# Design review: a nanobody against a Mycenaceae antifreeze protein

Target, an antifreeze protein from Mycenaceae (possibly a single domain): MALNLNYAANTYLAVTLPASSSYLQAPASLGLLHPGVAHVGQVGAMADVQLVSVPKDEWEVSEAKRAEILAAFKAVGRVDVQEPKQRAKRGGDEL

Starting nanobody: QVQLQESGGGLVQAGGSLRLSCAASGNISSLYVMGWYRQAPGKEREFVAAINRGGRTVYADSVKGRFTISRDNAKNTVYLQMNSLKPEDTAVYYCASLIVSYWGQGTQVTVSS

Co-folded model of the target and the binder:
Amino acid sequence: MALNLNYAANTYLAVTLPASSSYLQAPASLGLLHPGVAHVGQVGAMADVQLVSVPKDEWEVSEAKRAEILAAFKAVGRVDVQEPKQRAKRGGDEL
Amino acid sequence: QVQLQESGGGLVQAGGSLRLSCAASGNISSLYVMGWYRQAPGKEREFVAAINRGGRTVYADSVKGRFTISRDNAKNTVYLQMNSLKPEDTAVYYCASLIVSYWGQGTQVTVSS
Repeated sequence: MALNLNYAANTYLAVTLPASSSYLQAPASLGLLHPGVAHVGQVGAMADVQLVSVPKDEWEVSEAKRAEILAAFKAVGRVDVQEPKQRAKRGGDEL
Repeated sequence: QVQLQESGGGLVQAGGSLRLSCAASGNISSLYVMGWYRQAPGKEREFVAAINRGGRTVYADSVKGRFTISRDNAKNTVYLQMNSLKPEDTAVYYCASLIVSYWGQGTQVTVSS
């Protein structure tokens, strides 16, 4: 099932959970880790990669705020910030 | 380190109520998200409910409307109020820290028909 993303309103974090993680049976609880964050859903076919959303205006406040949010999720898994994908035939990369 | 001690399990009739308690100790960050899991004989451990320090909660679908998780941050204690109990709620209930993926020793809940 494809995730429905809105990069205008949100930044997204992919959280890769270790095999021992309590979140494997409770991925919705990832939304409890920081104010304003919401669990979005599973990335791909396996349950170990979960997507969470962060409001763009929270993410863009400061480097310190971004570090605080990342630290909350790095406590429970590997975190990768998601970038908007380049659209075909539009030219140029977007970051 | 995190230490978790469950209490309040026992035998209860179907339709009845039971309240579980979990006395927790550890640093504040390790106790930020706490919860309950359960394991029935012959089944995998399953999620029941979780709560963060600010009081936001998540419930498994099977217990929504019947179970309520709460916490007293001053006492470092997490509670699970279980109402309208059914025989399928019979299990060992484990308190957990969802930050460090640590479970307590468990308390037995048995719901008779």

The site was largely helical. It ran from the target's polar S20, S21 and S22, through Y23, Q25, A26, A28 and S29, to G31, the hydrophobic L32 and L33, and the loop residues H34, P35 and V37. A75 and V76 contributed from a later helix.

At the start, the binder's framework Y37 and CDR3 residues L98 and S101 hydrogen-bonded to the target's S22, with framework W103 resting against it. Framework F47 covered Q25 and A26. The binder's V33 (CDR1) and N52, R56 and V58 (CDR2) surrounded the target's L32.

Every structure and binding effect described here was computed, not measured. Numbering is sequential along each chain and follows no antibody scheme. All replacements were in the binder, and each variant was made from and compared with the parent, the best design up to that point.

## 1. I99S and S101R

In the computational screen, I99S with S101R, both in CDR3, was predicted to weaken binding. S101 had hydrogen-bonded to the backbone and side chain of the target's S22, whereas arginine only grazed it, and the binder's L98 lost its bond there too. S99 gave up isoleucine's light contacts with L33 and A75. The broken bonds were a plausible cause.

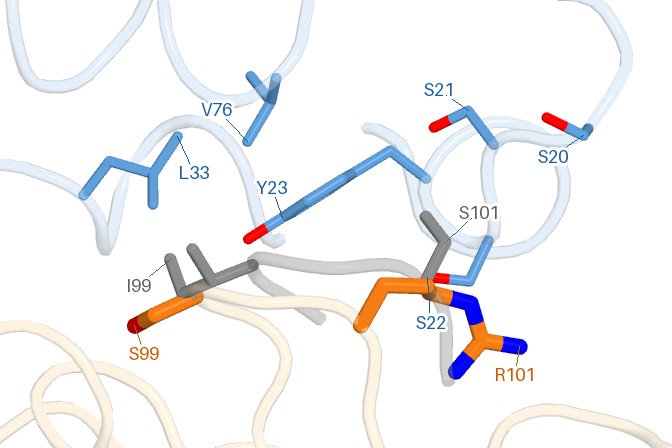
S101R and I99S near the target's S21, S22, Y23 and V76, with old side chains gray, new ones orange and target residues blue. The close-ups each come from a single predicted structure, whose polar contacts are dashed; the text follows the consensus of the predictions, so the two can differ.

## 2. I99L and S101G

I99L with S101G was a large predicted regression from the parent. Leucine kept isoleucine's faint contacts and added the target's A72. Glycine, lacking a hydroxyl, made no lasting contact, and L98 again lost its bond to S22, which pointed toward position 101.

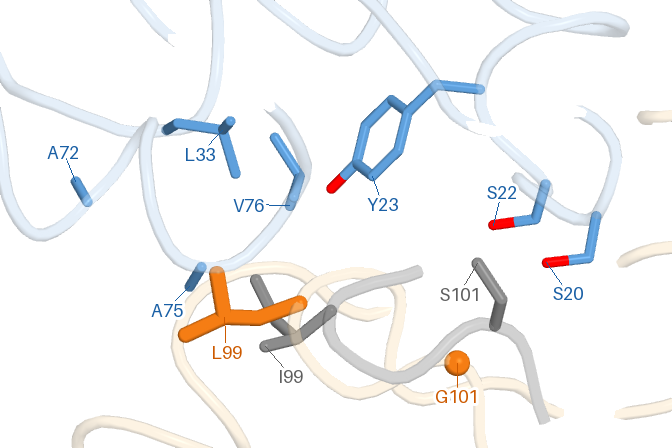
I99L and S101G near the target's S22, Y23, L33 and V76.

## 3. V58E and V100I

With V58E and V100I in place, predicted binding was stronger than the parent's. In CDR2, valine had lain against the target's A28 and L32, while glutamate lay against A28 and S29, perhaps a more suitable neighbour for a polar side chain. CDR3 position 100 made no steady contact before or after, and L98 lost a backbone bond to Y23. The contacts did not clearly explain the gain. Both replacements were carried forward.

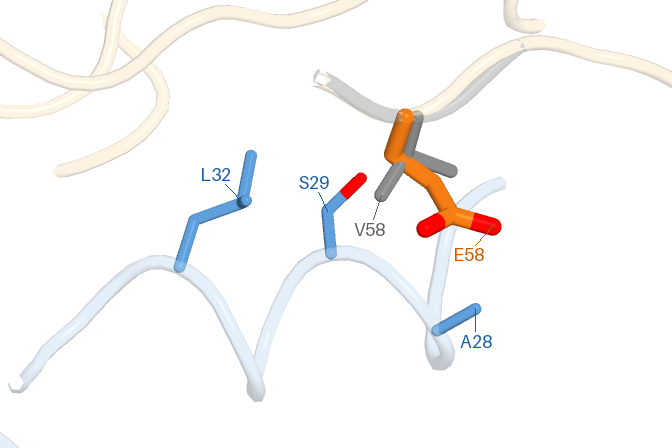
V58E beside the target's A28, S29 and L32.

## 4. E58Y and S101T

E58Y with S101T made the modelled binder stick far less tightly. Tyrosine kept glutamate's contacts with the target's A28 and S29. Threonine, despite its hydroxyl, lost serine's bonds to S22, and L98 loosened from S22 and Y23. The extra methyl may have fitted poorly, and new framework backbone bonds to Q25 did not appear to compensate.

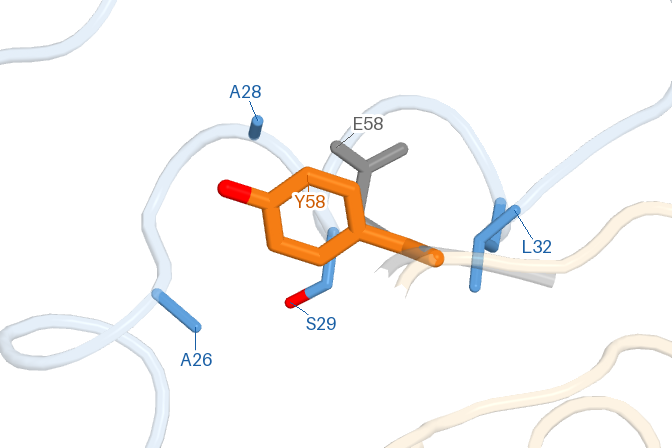
E58Y beside the target's A26, A28, S29 and L32.

## 5. Y32W and I99F

In the Y32W and I99F variant, the binder's predicted hold was much weaker. In CDR1, Y32 had rested on the target's L33, but tryptophan only brushed L32 and L33. F99 sat more firmly than isoleucine against L33, A75 and V76, so added hydrophobic contact there did not ensure a better design.

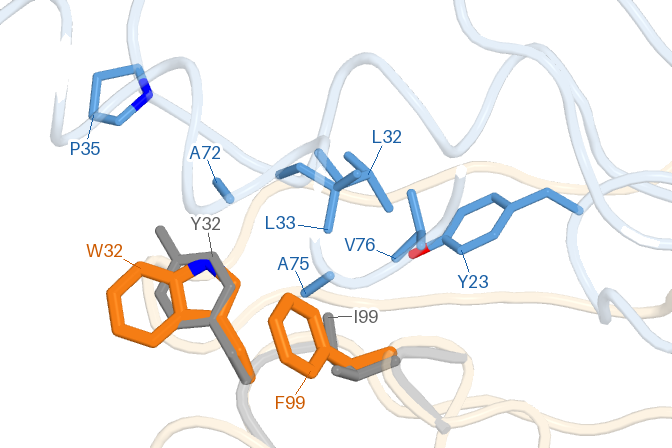
I99F and Y32W near the target's L32, L33, A75 and V76.

## 6. E58Q and L98K

The screen predicted that E58Q with L98K would greatly weaken binding. Q58 added hydrogen bonds to the target's S29, and K98 bonded to S22 and Y23. However, the binder's R56 lost its bond to H34, and S101 its contact with S21. Placing a charge where leucine had met the Y23 ring may have outweighed the new bonds.

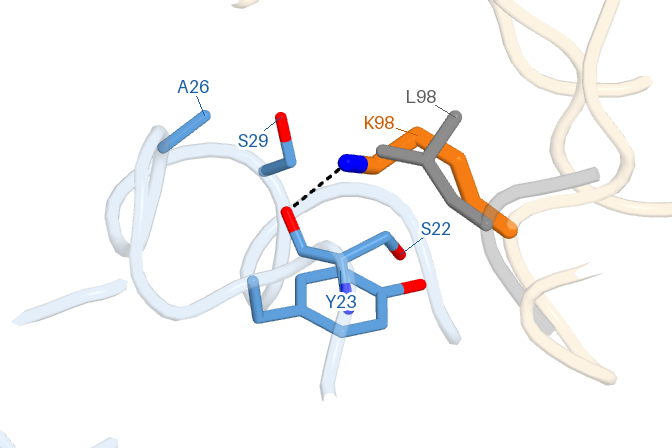
L98K beside the target's S22, Y23, A26 and S29.

## 7. T57L and I99W

T57L with I99W marked a steep computed regression. T57 in CDR2 had only skimmed the target's L32, and I99 the patch of Y23, L33, A75 and V76. The variant could not be placed reliably, so crowding by tryptophan remained a guess.

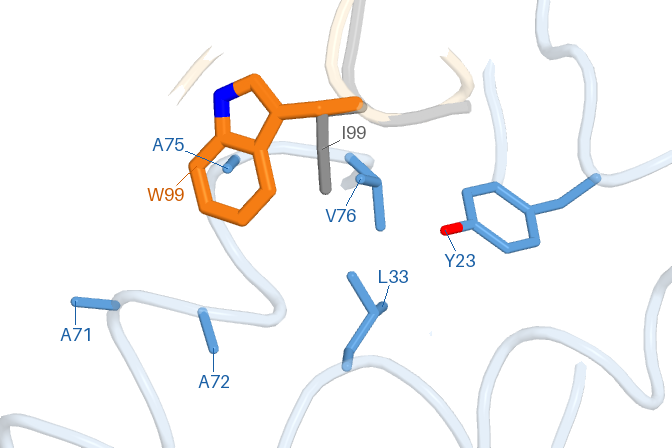
I99W laid onto the parent's pose near the target's Y23, L33, A75 and V76.

## 8. V33I and S101G

With V33I and S101G, modelled binding was far weaker than the parent's. I33 extended valine's contact from the target's L32 to L33, and R56 gained a bond to V37. Glycine again forfeited the S22 hydrogen bonds. As in variant 2, losing serine was the likelier cause.

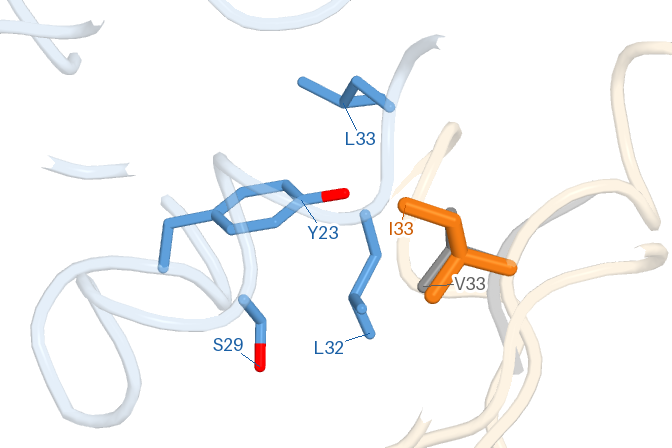
V33I beside the target's Y23, S29, L32 and L33.

## 9. A50I and S97T

Put simply, A50I with S97T was expected to make the binder stick much less tightly. A50 in CDR2 had lightly met the target's S29 and L32, and S97 in CDR3 had lightly met S22. No dependable binding arrangement emerged, possibly because these positions had little room for branched side chains.

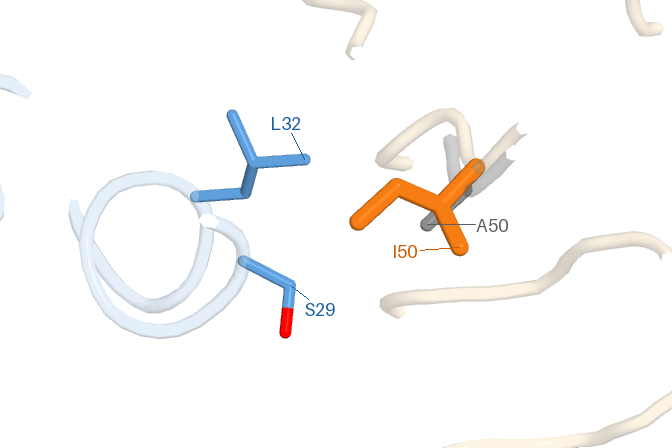
A50I beside the target's S29 and L32.

## 10. R56Y and I99K

The R56Y and I99K variant had a weaker predicted hold. Arginine had bonded to the backbone of the target's G31 and H34 while lying against L32, and tyrosine kept only a faint L32 contact. K99 settled against L33 and A75. Arginine's long reach and multiple hydrogen-bond donors probably suited this stretch of backbone.

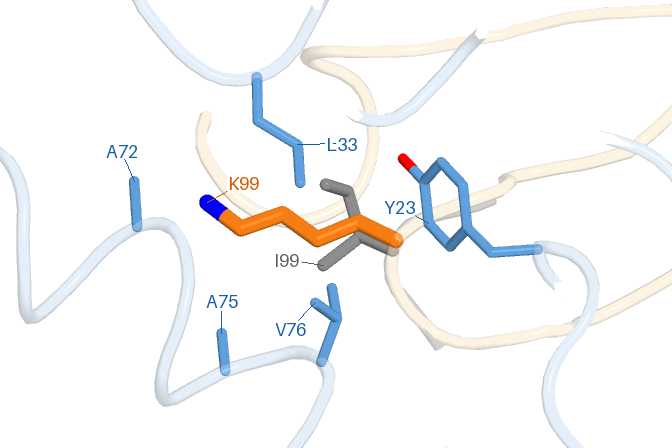
I99K near the target's Y23, L33, A75 and V76.

## 11. E58T and L98I

In the screen, E58T with L98I was predicted to weaken binding sharply. T58 exchanged glutamate's contacts for a hydrogen bond to the target's S29 and contact with L32. I98 kept leucine's contacts and I99 moved against L33, but the binder's Y37 no longer rested on S22. Isoleucine's branch near the backbone may have disturbed that cluster.

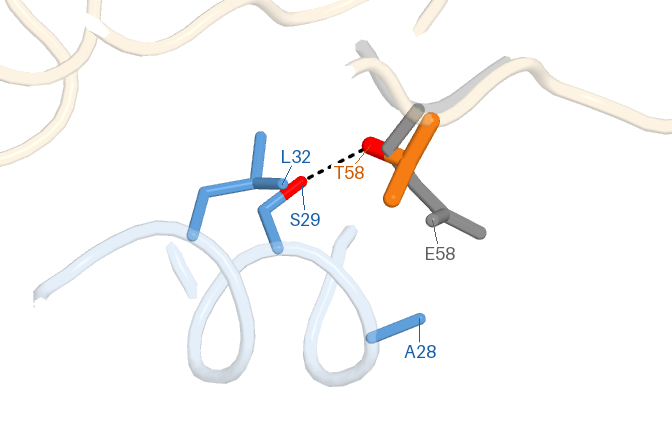
E58T beside the target's A28, S29 and L32.

## 12. S97T and I99T

S97T with I99T was a predicted step back from the parent. T97 lost serine's slight contact with the target's S22, and T99 no longer reached L33. L98's backbone bond moved from S22 to Y23, R56's moved from H34 to V37, and S101 drew away from S21. This suggested a subtly less favorable seating of CDR3.

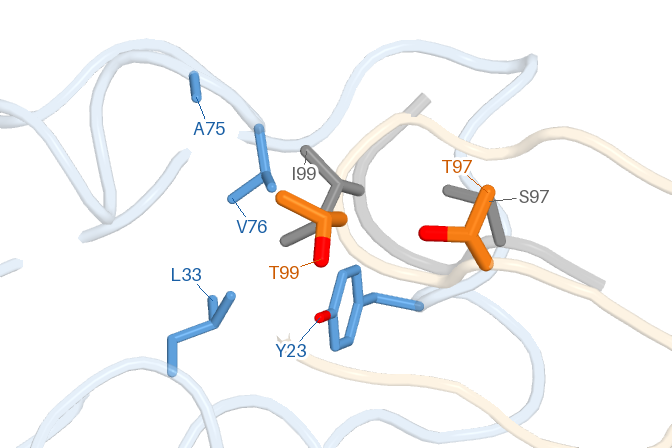
I99T and S97T near the target's Y23, L33, A75 and V76.

## 13. A50V and N52L

With A50V and N52L in CDR2, computed binding fell far below the parent's, and the binder's position was uncertain. N52 had both touched the target's L32 and hydrogen-bonded to its backbone, a bond that leucine's side chain cannot form. Valine may also have crowded the space A50 had occupied beside S29 and L32.

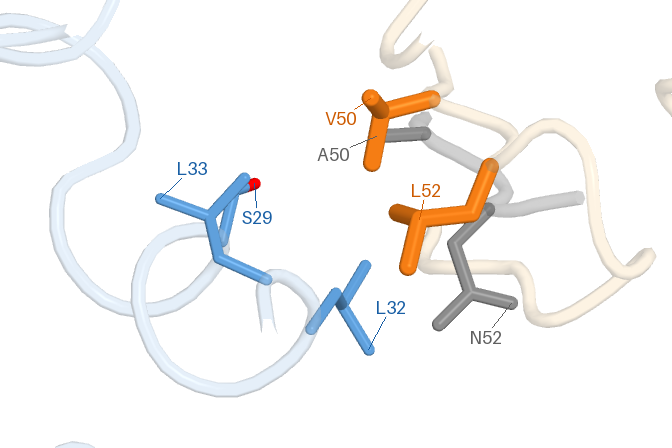
N52L and A50V near the target's S29, L32 and L33.

## 14. Y32K and E58T

Y32K with E58T made the modelled binder stick more tightly. K32 only grazed the target's L33, where tyrosine had rested. T58 again bonded to S29 and touched L32, plausibly because threonine offers a hydroxyl to one and a methyl to the other. Its share of the gain was not isolated, but the contrast with variant 11 cast suspicion on L98I. Both replacements were carried forward.

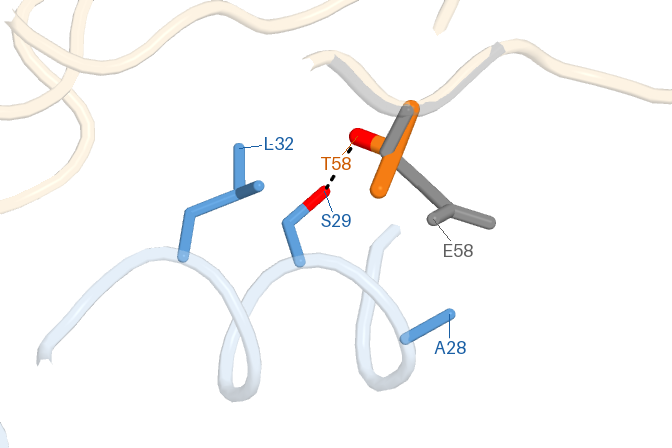
E58T next to the target's A28, S29 and L32.

## 15. I51F and S101L

In the I51F and S101L variant, the predicted hold was far weaker, with no trustworthy model of the complex. I51 in CDR2 had been marginal to the target's L32, though a ring there might have distorted the binder. Leucine removed the hydroxyl that had let S101 bond to the backbone of S22.

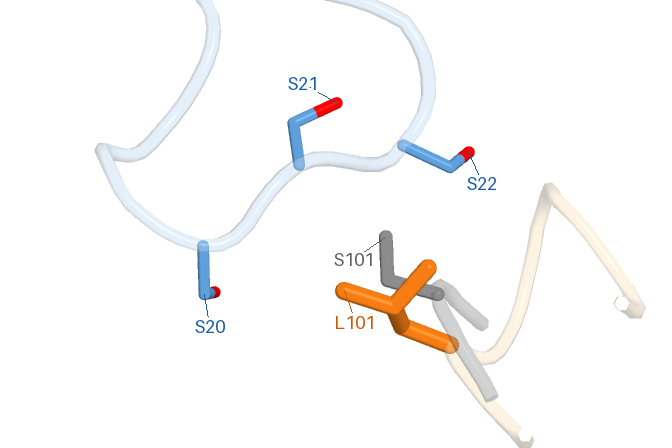
S101L laid onto the parent's pose near the target's S20, S21 and S22.

## 16. V33M and L98I

The screen predicted much weaker binding for V33M with L98I. M33 reached the target's L33 as well as L32, while I98 kept its backbone bond to S22 but no longer nestled against that residue. T58 lost its S29 bond and I99 its V76 contact. This second decline with L98I suggested that leucine's shape mattered.

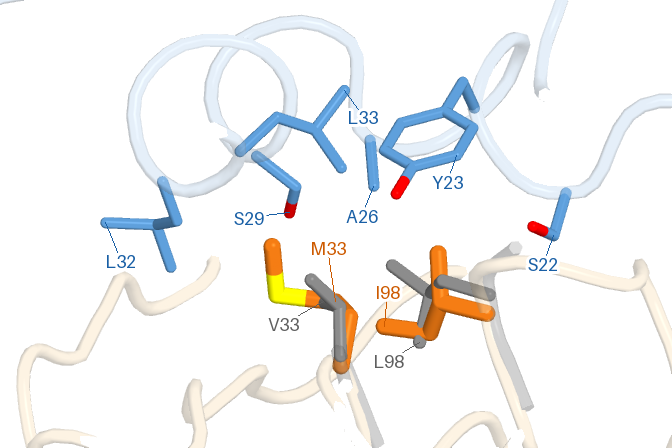
L98I and V33M near the target's S22, Y23, L32 and L33.

## 17. R56L and L98D

R56L with L98D was a major predicted regression, and the variant's placement was unresolved. Leucine could not supply arginine's bond to the backbone of the target's G31. Aspartate put a charge where L98 had lain against S22 and Y23. Either could have been responsible.

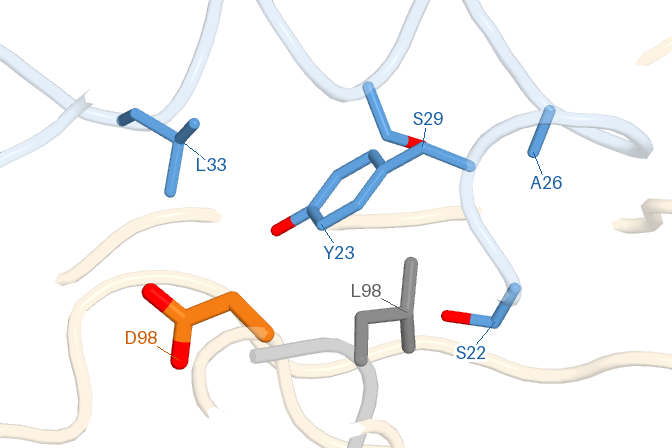
L98D beside the target's S22, Y23, A26 and S29.

## 18. N52V and T58G

With N52V and T58G, expected binding was far weaker than the parent's, and no reliable pose was found. The pair removed the side chains that had bonded to the target's L32 backbone and to S29, probably leaving CDR2 poorly anchored.

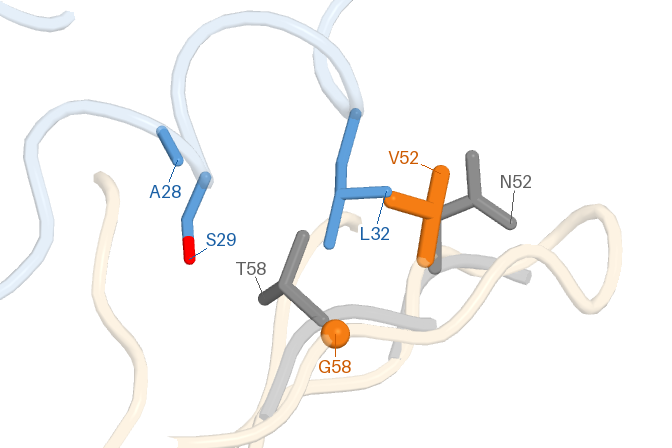
T58G and N52V laid onto the parent's pose near the target's A28, S29 and L32.

## 19. V33A and I99G

V33A with I99G left the binder predicted to stick far less tightly, without a well-defined position. V33 had covered the target's L32 and I99 had met V76. Trimming both likely sacrificed hydrophobic contact, and glycine may also have loosened CDR3.

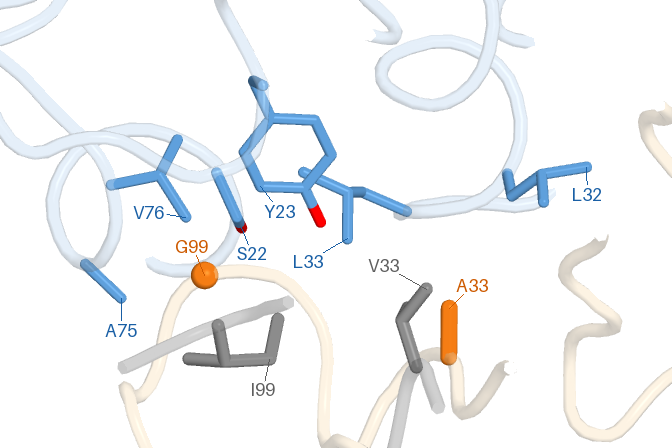
I99G and V33A near the target's Y23, L32, L33 and V76.

## The best design

Variant 14 was the best overall. It differed from the start by Y32K, V58T and V100I, and was predicted to bind far better, with a confidently modelled interface.

Final sequence: QVQLQESGGGLVQAGGSLRLSCAASGNISSLKVMGWYRQAPGKEREFVAAINRGGRTTYADSVKGRFTISRDNAKNTVYLQMNSLKPEDTAVYYCASLIISYWGQGTQVTVSS

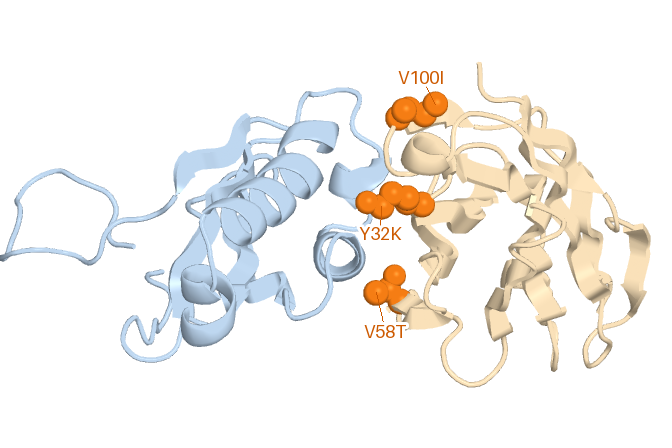
The final complex, with the target pale blue, the binder pale orange and side chains that differ from the start as orange spheres.

## What this target wants

Because replacements came in pairs, single-position preferences remained inferences. The predictions favored two anchors. At the target's S21 to Y23, they favored the binder's small hydrogen-bonding S101 and hydrophobic L98. Every variant that changed either fared worse, even with threonine or isoleucine. Framework Y37 and W103, and F47 against Q25 and A26, supplied aromatic contacts but were never varied.

At the target's G31 and L32, the predictions favored a compact hydrophobic V33, with N52 and R56 donating hydrogen bonds to the backbone. Position 58 did best with threonine, bridging S29 and L32. Position 99 did best with isoleucine beside V76, while position 32 did not need an aromatic ring.

The predictions argued against charge at 98, extra bulk at 33, 50, 97 or 101, and replacing the polar side chains at 52 and 56 with hydrophobic ones. Added contacts often accompanied weaker predicted binding, so preserving both anchors appeared to matter more than enlarging the interface.